The starting design is an 84-residue helical minibinder against HPr, a bacterial phosphocarrier protein.

Target sequence: MKLEKSITIINKLGLHARAASKLVGTASRFESKIILNRSGQEADAKSIMSVLMLAASQGTELQITIKGADAEEAWDHVATLINNRFDEDE

Starting design: SSPEERAAALEELVGEMREELTPENVRQGILDEDKKPNIDPEQFNAIRQMMIDEAEQMNAEQLKKFLTPEAKRTMFMQFVKALQ

Structure prediction before any mutation:
Amino acid sequence: MKLEKSITIINKLGLHARAASKLVGTASRFESKIILNRSGQEADAKSIMSVLMLAASQGTELQITIKGADAEEAWDHVATLINNRFDEDE
Amino acid sequence: SSPEERAAALEELVGEMREELTPENVRQGILDEDKKPNIDPEQFNAIRQMMIDEAEQMNAEQLKKFLTPEAKRTMFMQFVKALQ
Repeated sequence: MKLEKSITIINKLGLHARAASKLVGTASRFESKIILNRSGQEADAKSIMSVLMLAASQGTELQITIKGADAEEAWDHVATLINNRFDEDE
Repeated sequence: SSPEERAAALEELVGEMREELTPENVRQGILDEDKKPNIDPEQFNAIRQMMIDEAEQMNAEQLKKFLTPEAKRTMFMQFVKALQ
């Protein structure tokens, strides 16, 4: 199964080291391949170094491609984490 | 690429992570000295270890992508931002 989604980074500090670590941990629970794209820059969501290099700030729109048998569950968890501001107060 | 080339690139990248990506150096990257950051050393070190573990699985071409001054600066700044 393949999903193509769009989501906006809404936490104040964006995809800094702590947020990136949480994203990688969540994405790594799933068998699906999860690719983030920021304006043509791709990152494997299971790679901490790739995610850090995106440097996505608040307001950045990401395209997310998810391929695998658990793609819908992976999207649900990733989107929930991002929409909950990576569990940050702001 | 040769095993020697990979080993040299890995040693340089992991060495950089251990020597430059430290709580002290990240703290010094903060411009507002009136706000001393609360750094969680355990969390900081865990994220750095994730990076080291990942680097140990890379080939020479992948490692070289992260050895440019721009890549090093970008990764460092994500730790600085995490403290603000």

The binder meets HPr mainly through helices 3 and 5. On helix 3, I47, M50 and M51 cover a patch formed by target A17, S21, V24, I48, M49 and L52, with Q43 against target R18 and E54 beside target S47. Helix 5 runs from target M53 across to target H16, A17 and R18, while F66 on helix 4 lies over target M49 and M53.

Every structure and binding outcome here is a computational prediction, not a measurement. Each variant is built from the best design so far, the baseline, and compared with it. Mutations always refer to the binder.

## Variant 1: T74I

Problem: What is the expected binding outcome of T74I?

Solution: Probably unchanged binding. On helix 5, threonine and isoleucine both rest against target M53, so the more hydrophobic side chain finds no new partner. The starting design remains the baseline.

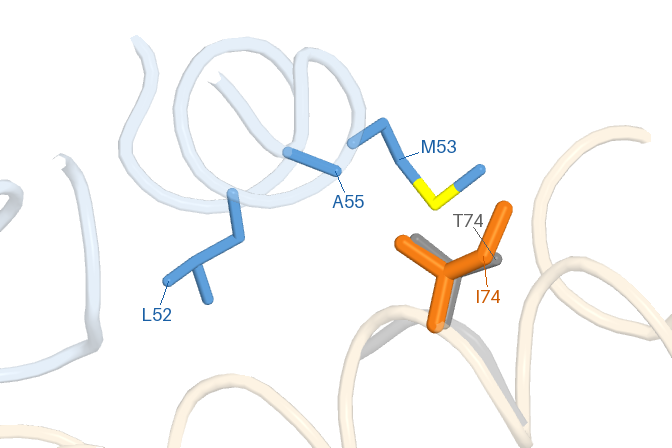
T74I near target L52, M53 and A55, with the old side chain gray, the new one orange and target residues blue. Here and below, any dashes link polar atoms that lie close in one sampled model; the text counts only contacts that most of the models share.

## Variant 2: E54L and A71F

Problem: How should E54L with A71F bind relative to the baseline?

Solution: Far worse, by prediction. E54 hydrogen-bonds to target S47 and the backbone of I48 and M49, which leucine's side chain cannot do. Binder A71, on helix 5, touches target M53. The variant has no reliable modelled placement, and the two effects cannot be separated.

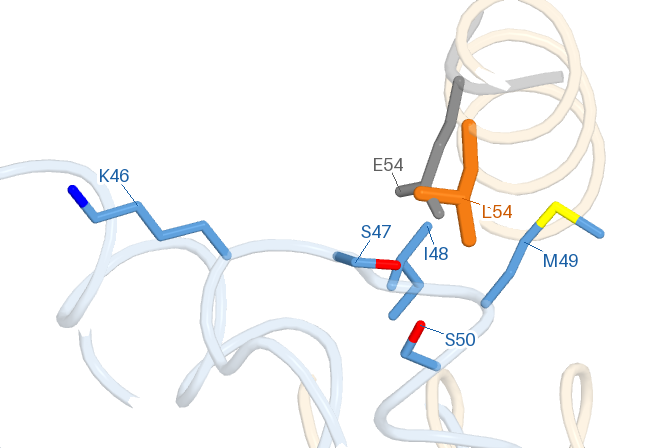
E54L laid onto the earlier design's pose, beside target K46 through S50.

## Variant 3: E54V and K81Y

Problem: What do E54V and K81Y do to affinity?

Solution: They sharply reduce predicted affinity. K81 on helix 5 only grazes target L13 and H16, so losing E54's hydrogen bonds seems the likelier cause. Neither mutation is isolated, though, and how the variant sits is uncertain.

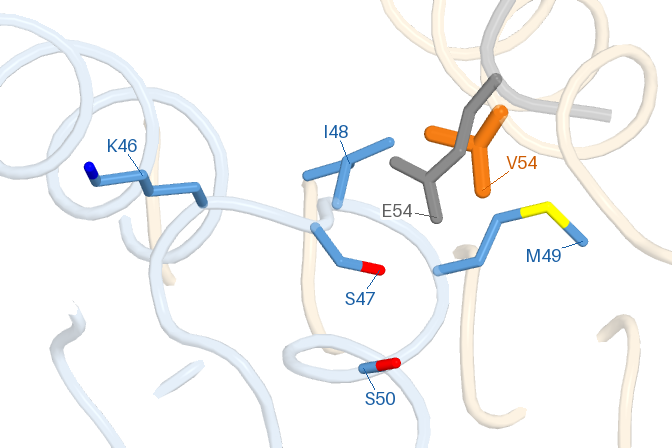
E54V laid onto the earlier design's pose, beside target K46 through S50.

## Variant 4: F66V

Problem: Would F66V tighten or loosen the binder's hold on HPr?

Solution: Neither, in the prediction. Phenylalanine covers target M49 and M53, while the smaller valine just brushes M49, suggesting the ring is dispensable. Elsewhere, binder N38 replaces A82 in a backbone hydrogen bond to target R18, and A82 loses contact with target A17. The baseline keeps F66.

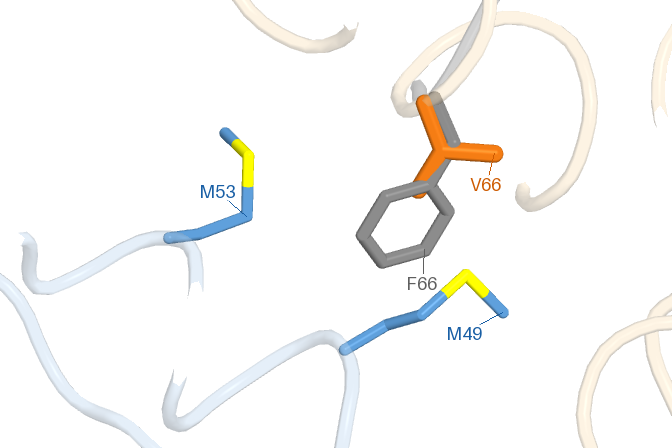
F66V with target M49 and M53.

## Variant 5: Q43E and T74I

Problem: What binding outcome is expected from Q43E with T74I?

Solution: Probably improved binding. E43 keeps glutamine's contact with target R18 and adds a salt bridge, while I74 stays against target M53. Binder K35 also comes near the like-charged target K12. Since T74I alone changes little, Q43E or the pairing plausibly helps here, though the bridge may not be the reason. Both mutations enter the baseline.

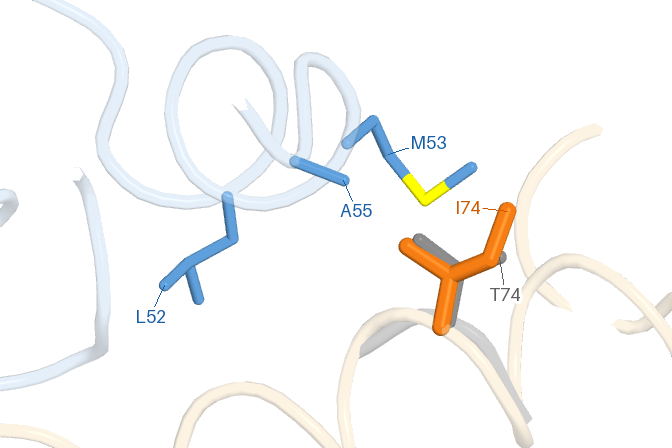
T74I with target L52, M53 and A55.

## Variant 6: F66R

Problem: How is F66R expected to compare with the baseline?

Solution: Binding is likely impaired. Arginine keeps contact with target M49 and hydrogen-bonds to S50, but leaves M53, and binder A82 leaves target A17. Valine tolerates those same losses, so the cost may come from placing a charge beside hydrophobic methionines.

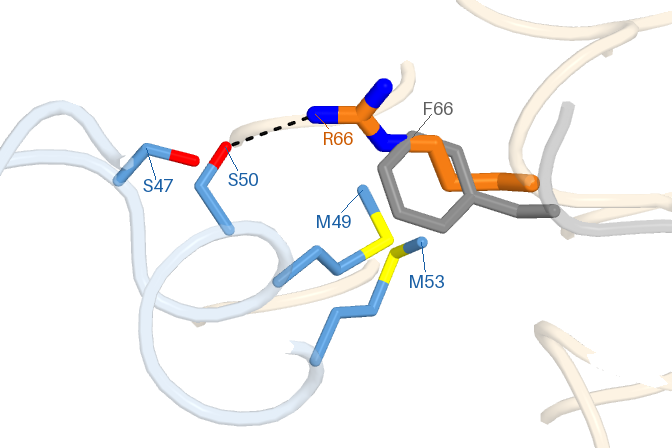
F66R with target S47, M49, S50 and M53.

## Variant 7: L83Y

Problem: What does L83Y do to affinity?

Solution: It raises predicted affinity. Near the end of helix 5, leucine has no consistent target partner, whereas tyrosine lightly touches target R18. Aromatic rings can lie favorably against arginine, but so faint a contact is at most a partial explanation. Y83 joins the baseline.

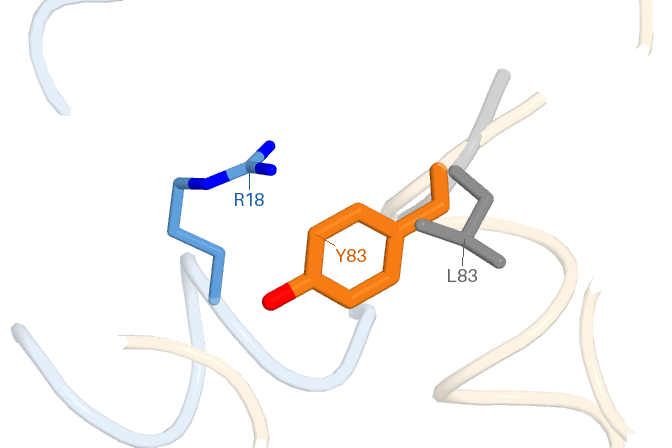
L83Y with target R18.

## Variant 8: E43Q

Problem: Would the reversal E43Q help or hurt?

Solution: Neither, as modelled. The salt bridge to target R18 disappears, but glutamine still touches that arginine, and binder I47, A82 and Y83 now settle against it. This packing may compensate for the lost charge pair. The baseline keeps E43.

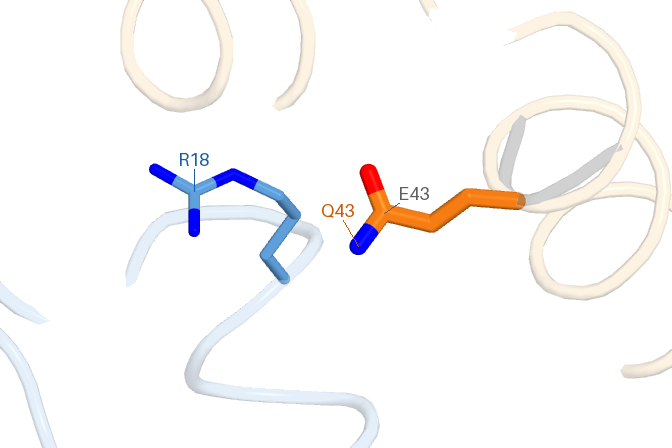
E43Q with target R18.

## Variant 9: I47Q and F66M

Problem: What is the expected outcome of I47Q with F66M?

Solution: Probably diminished binding. I47 fits against target A17 and S21, whereas glutamine only skims them and R18. M66 preserves the contacts with target M49 and M53. Elsewhere, binder M17 loses target M49, and binder M51 loses target L52. Looser packing around the polar Q47 is plausible, but either mutation could contribute.

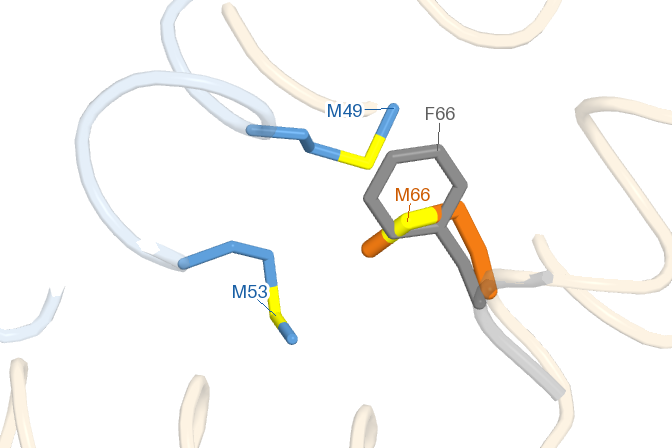
F66M with target M49 and M53.

## Variant 10: E54W

Problem: Where does E54W stand relative to the baseline?

Solution: Predicted binding is severely impaired. Tryptophan still touches target M49, but the hydrogen bonds to S47 and the I48 and M49 backbone vanish. Binder Q78 and A82 lose some packing too. Target I48 and M49 begin a helix, where exposed backbone NH groups welcome a carboxylate. A bulky ring appears to be a poor substitute.

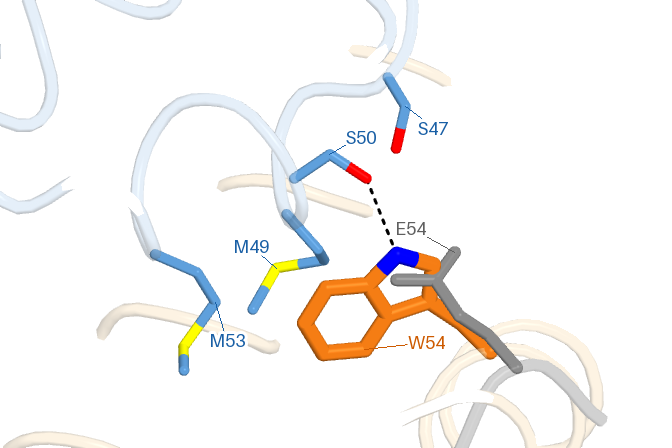
E54W with target S47, M49, S50 and M53, with the old binder laid onto the new pose.

## Variant 11: E54I and A71R

Problem: What do E54I and A71R do to affinity?

Solution: They greatly reduce computed affinity. Isoleucine cannot supply E54's hydrogen bonds, and arginine brings bulk and charge where A71 meets target M53. The lost carboxylate could be enough, judging by E54W, but there is no trustworthy arrangement of this complex to inspect.

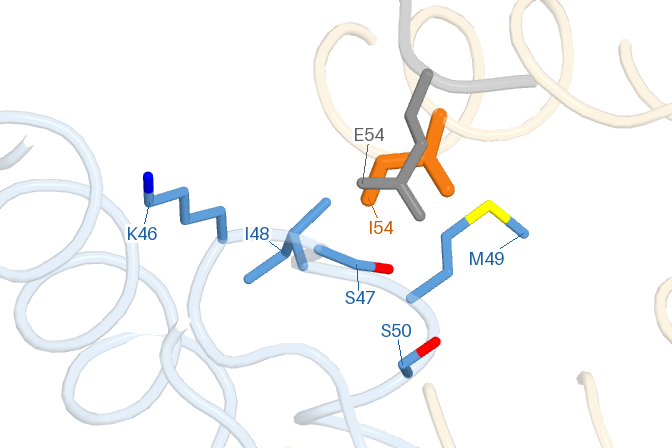
E54I laid onto the earlier design's pose, beside target K46 through S50.

## Variant 12: F66Y

Problem: Would F66Y bind more tightly or less?

Solution: The prediction is about even. Tyrosine covers target M49 and M53 as phenylalanine does, and its hydroxyl brings no apparent benefit. F66 stays.

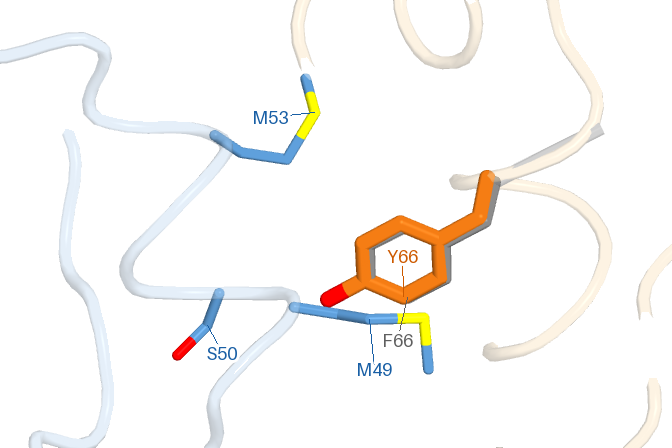
F66Y with target M49, S50 and M53.

## Variant 13: I47Q and E54H

Problem: What outcome is expected from I47Q with E54H?

Solution: Probably much weaker binding. Q47 again loosens the contacts with target A17 and S21. Histidine keeps a hydrogen bond to the target I48 backbone, but loses those to S47 and M49. Binder M17, E43 and M50 also shed contacts. Both mutations may weaken helix 3's hold.

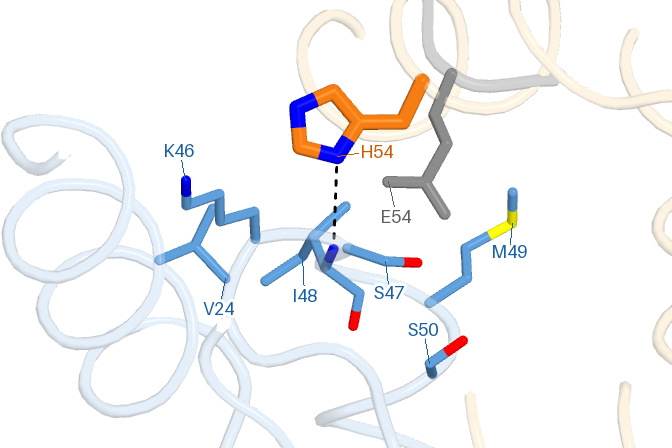
E54H with target V24 and K46 through S50.

## Variant 14: F66V and Q84S

Problem: How should F66V with Q84S compare with the baseline?

Solution: Predicted binding is comparable. Valine retains target M49 while giving up M53. At the binder's tip, serine drops Q84's glancing contact with target L13. Neither lost contact seems essential, and the baseline stands.

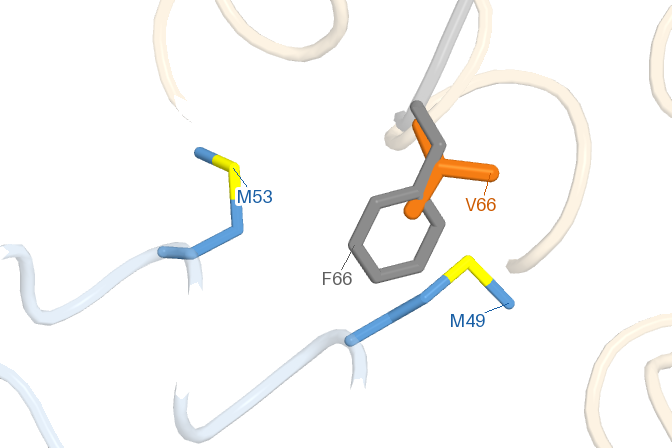
F66V with target M49 and M53.

## Variant 15: F79W

Problem: What does F79W do to affinity?

Solution: It leaves predicted affinity about the same. Either ring on helix 5 rests on target A17. Binder I47, A82 and Y83 gain packing against target R18, while binder M51 loses target I48, perhaps an even trade. F79 stays.

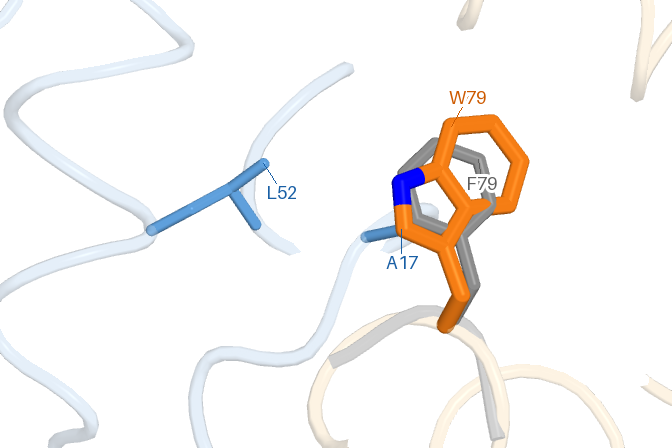
F79W with target A17 and L52.

## Variant 16: M50L

Problem: Would M50L strengthen or weaken binding?

Solution: Neither is predicted. Methionine reaches target S21, V24 and I48 in the baseline, while the shorter leucine only grazes S21 and I48. Close packing here seems to matter little. The baseline keeps M50.

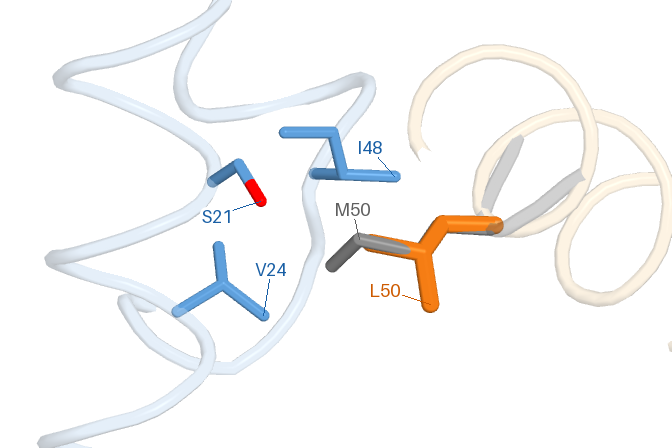
M50L with target S21, V24 and I48.

## Variant 17: R48K and E54D

Problem: What is the expected outcome of R48K with E54D?

Solution: Probably unchanged binding. Binder position 48, on helix 3, makes no lasting target contact with either side chain. Aspartate, though shorter than glutamate, preserves the hydrogen bonds to target S47 and the I48 and M49 backbone. This suggests the carboxylate matters more than the length. Neither mutation is carried forward.

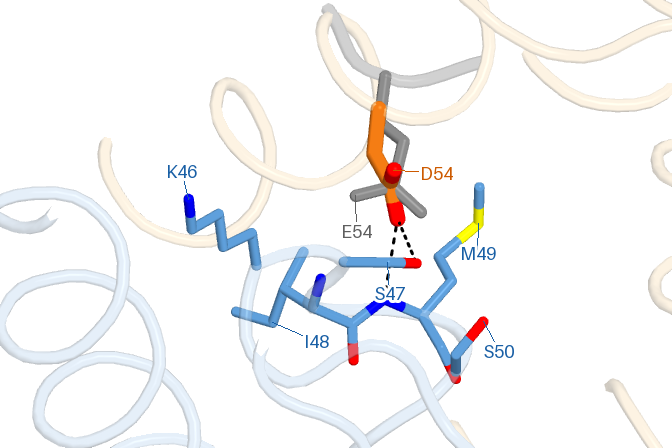
E54D with target K46 through S50.

## Variant 18: D34G and E43Q

Problem: How is D34G with E43Q expected to compare with the baseline?

Solution: Binding is likely improved. Q43 gives up the salt bridge while binder I47, A82 and Y83 close around target R18, just as with E43Q alone, which is neutral. That points to D34G or the combination. Loop position 34 has no stable target contact before or after, so the contacts do not explain the gain. Both mutations are kept.

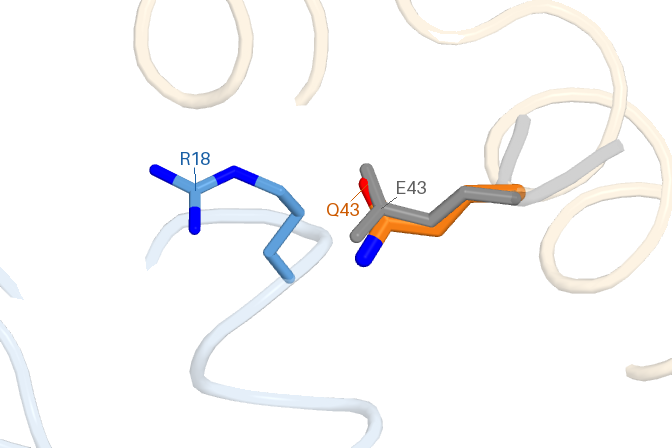
E43Q with target R18.

## What HPr wants from a binder

The best design overall is variant 18, which carries D34G, T74I and L83Y, with position 43 back at glutamine. It is predicted to bind far better than the start, through a confidently modelled interface.

Final design: SSPEERAAALEELVGEMREELTPENVRQGILDEGKKPNIDPEQFNAIRQMMIDEAEQMNAEQLKKFLTPEAKRIMFMQFVKAYQ

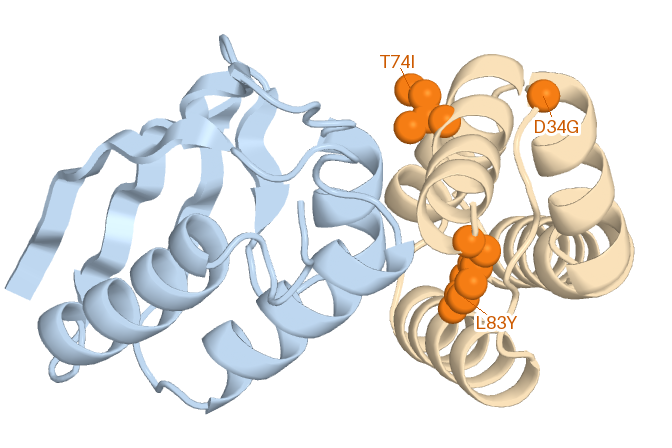
The final complex, with the target pale blue, the binder pale orange and side chains that differ from the start as orange spheres.

Above all, the predictions favor a carboxylate at binder position 54, either glutamate or aspartate, facing target S47 and the backbone of I48 and M49. Around it lies a hydrophobic surface: binder M17, M50, M51, M58, F66, A71, I74 and M75 cover target V24, I48, M49, L52 and M53. Some of this surface is forgiving, since position 66 accepts phenylalanine, tyrosine or valine, position 50 accepts leucine, and position 74 accepts threonine.

Near target A17 and R18, binder Q78 and A82 supply backbone hydrogen bonds, though neither is varied. Here the predictions favor tyrosine at 83 and, less certainly, isoleucine at 47, with phenylalanine or tryptophan at 79. With Y83 present, a salt bridge from position 43 appears optional, and glycine at 34 is favored alongside Q43.

The predictions argue against hydrophobic residues or histidine at 54, and against arginine at 66. Glutamine at 47 and large residues at 71 also merit caution, although they appear only alongside other mutations.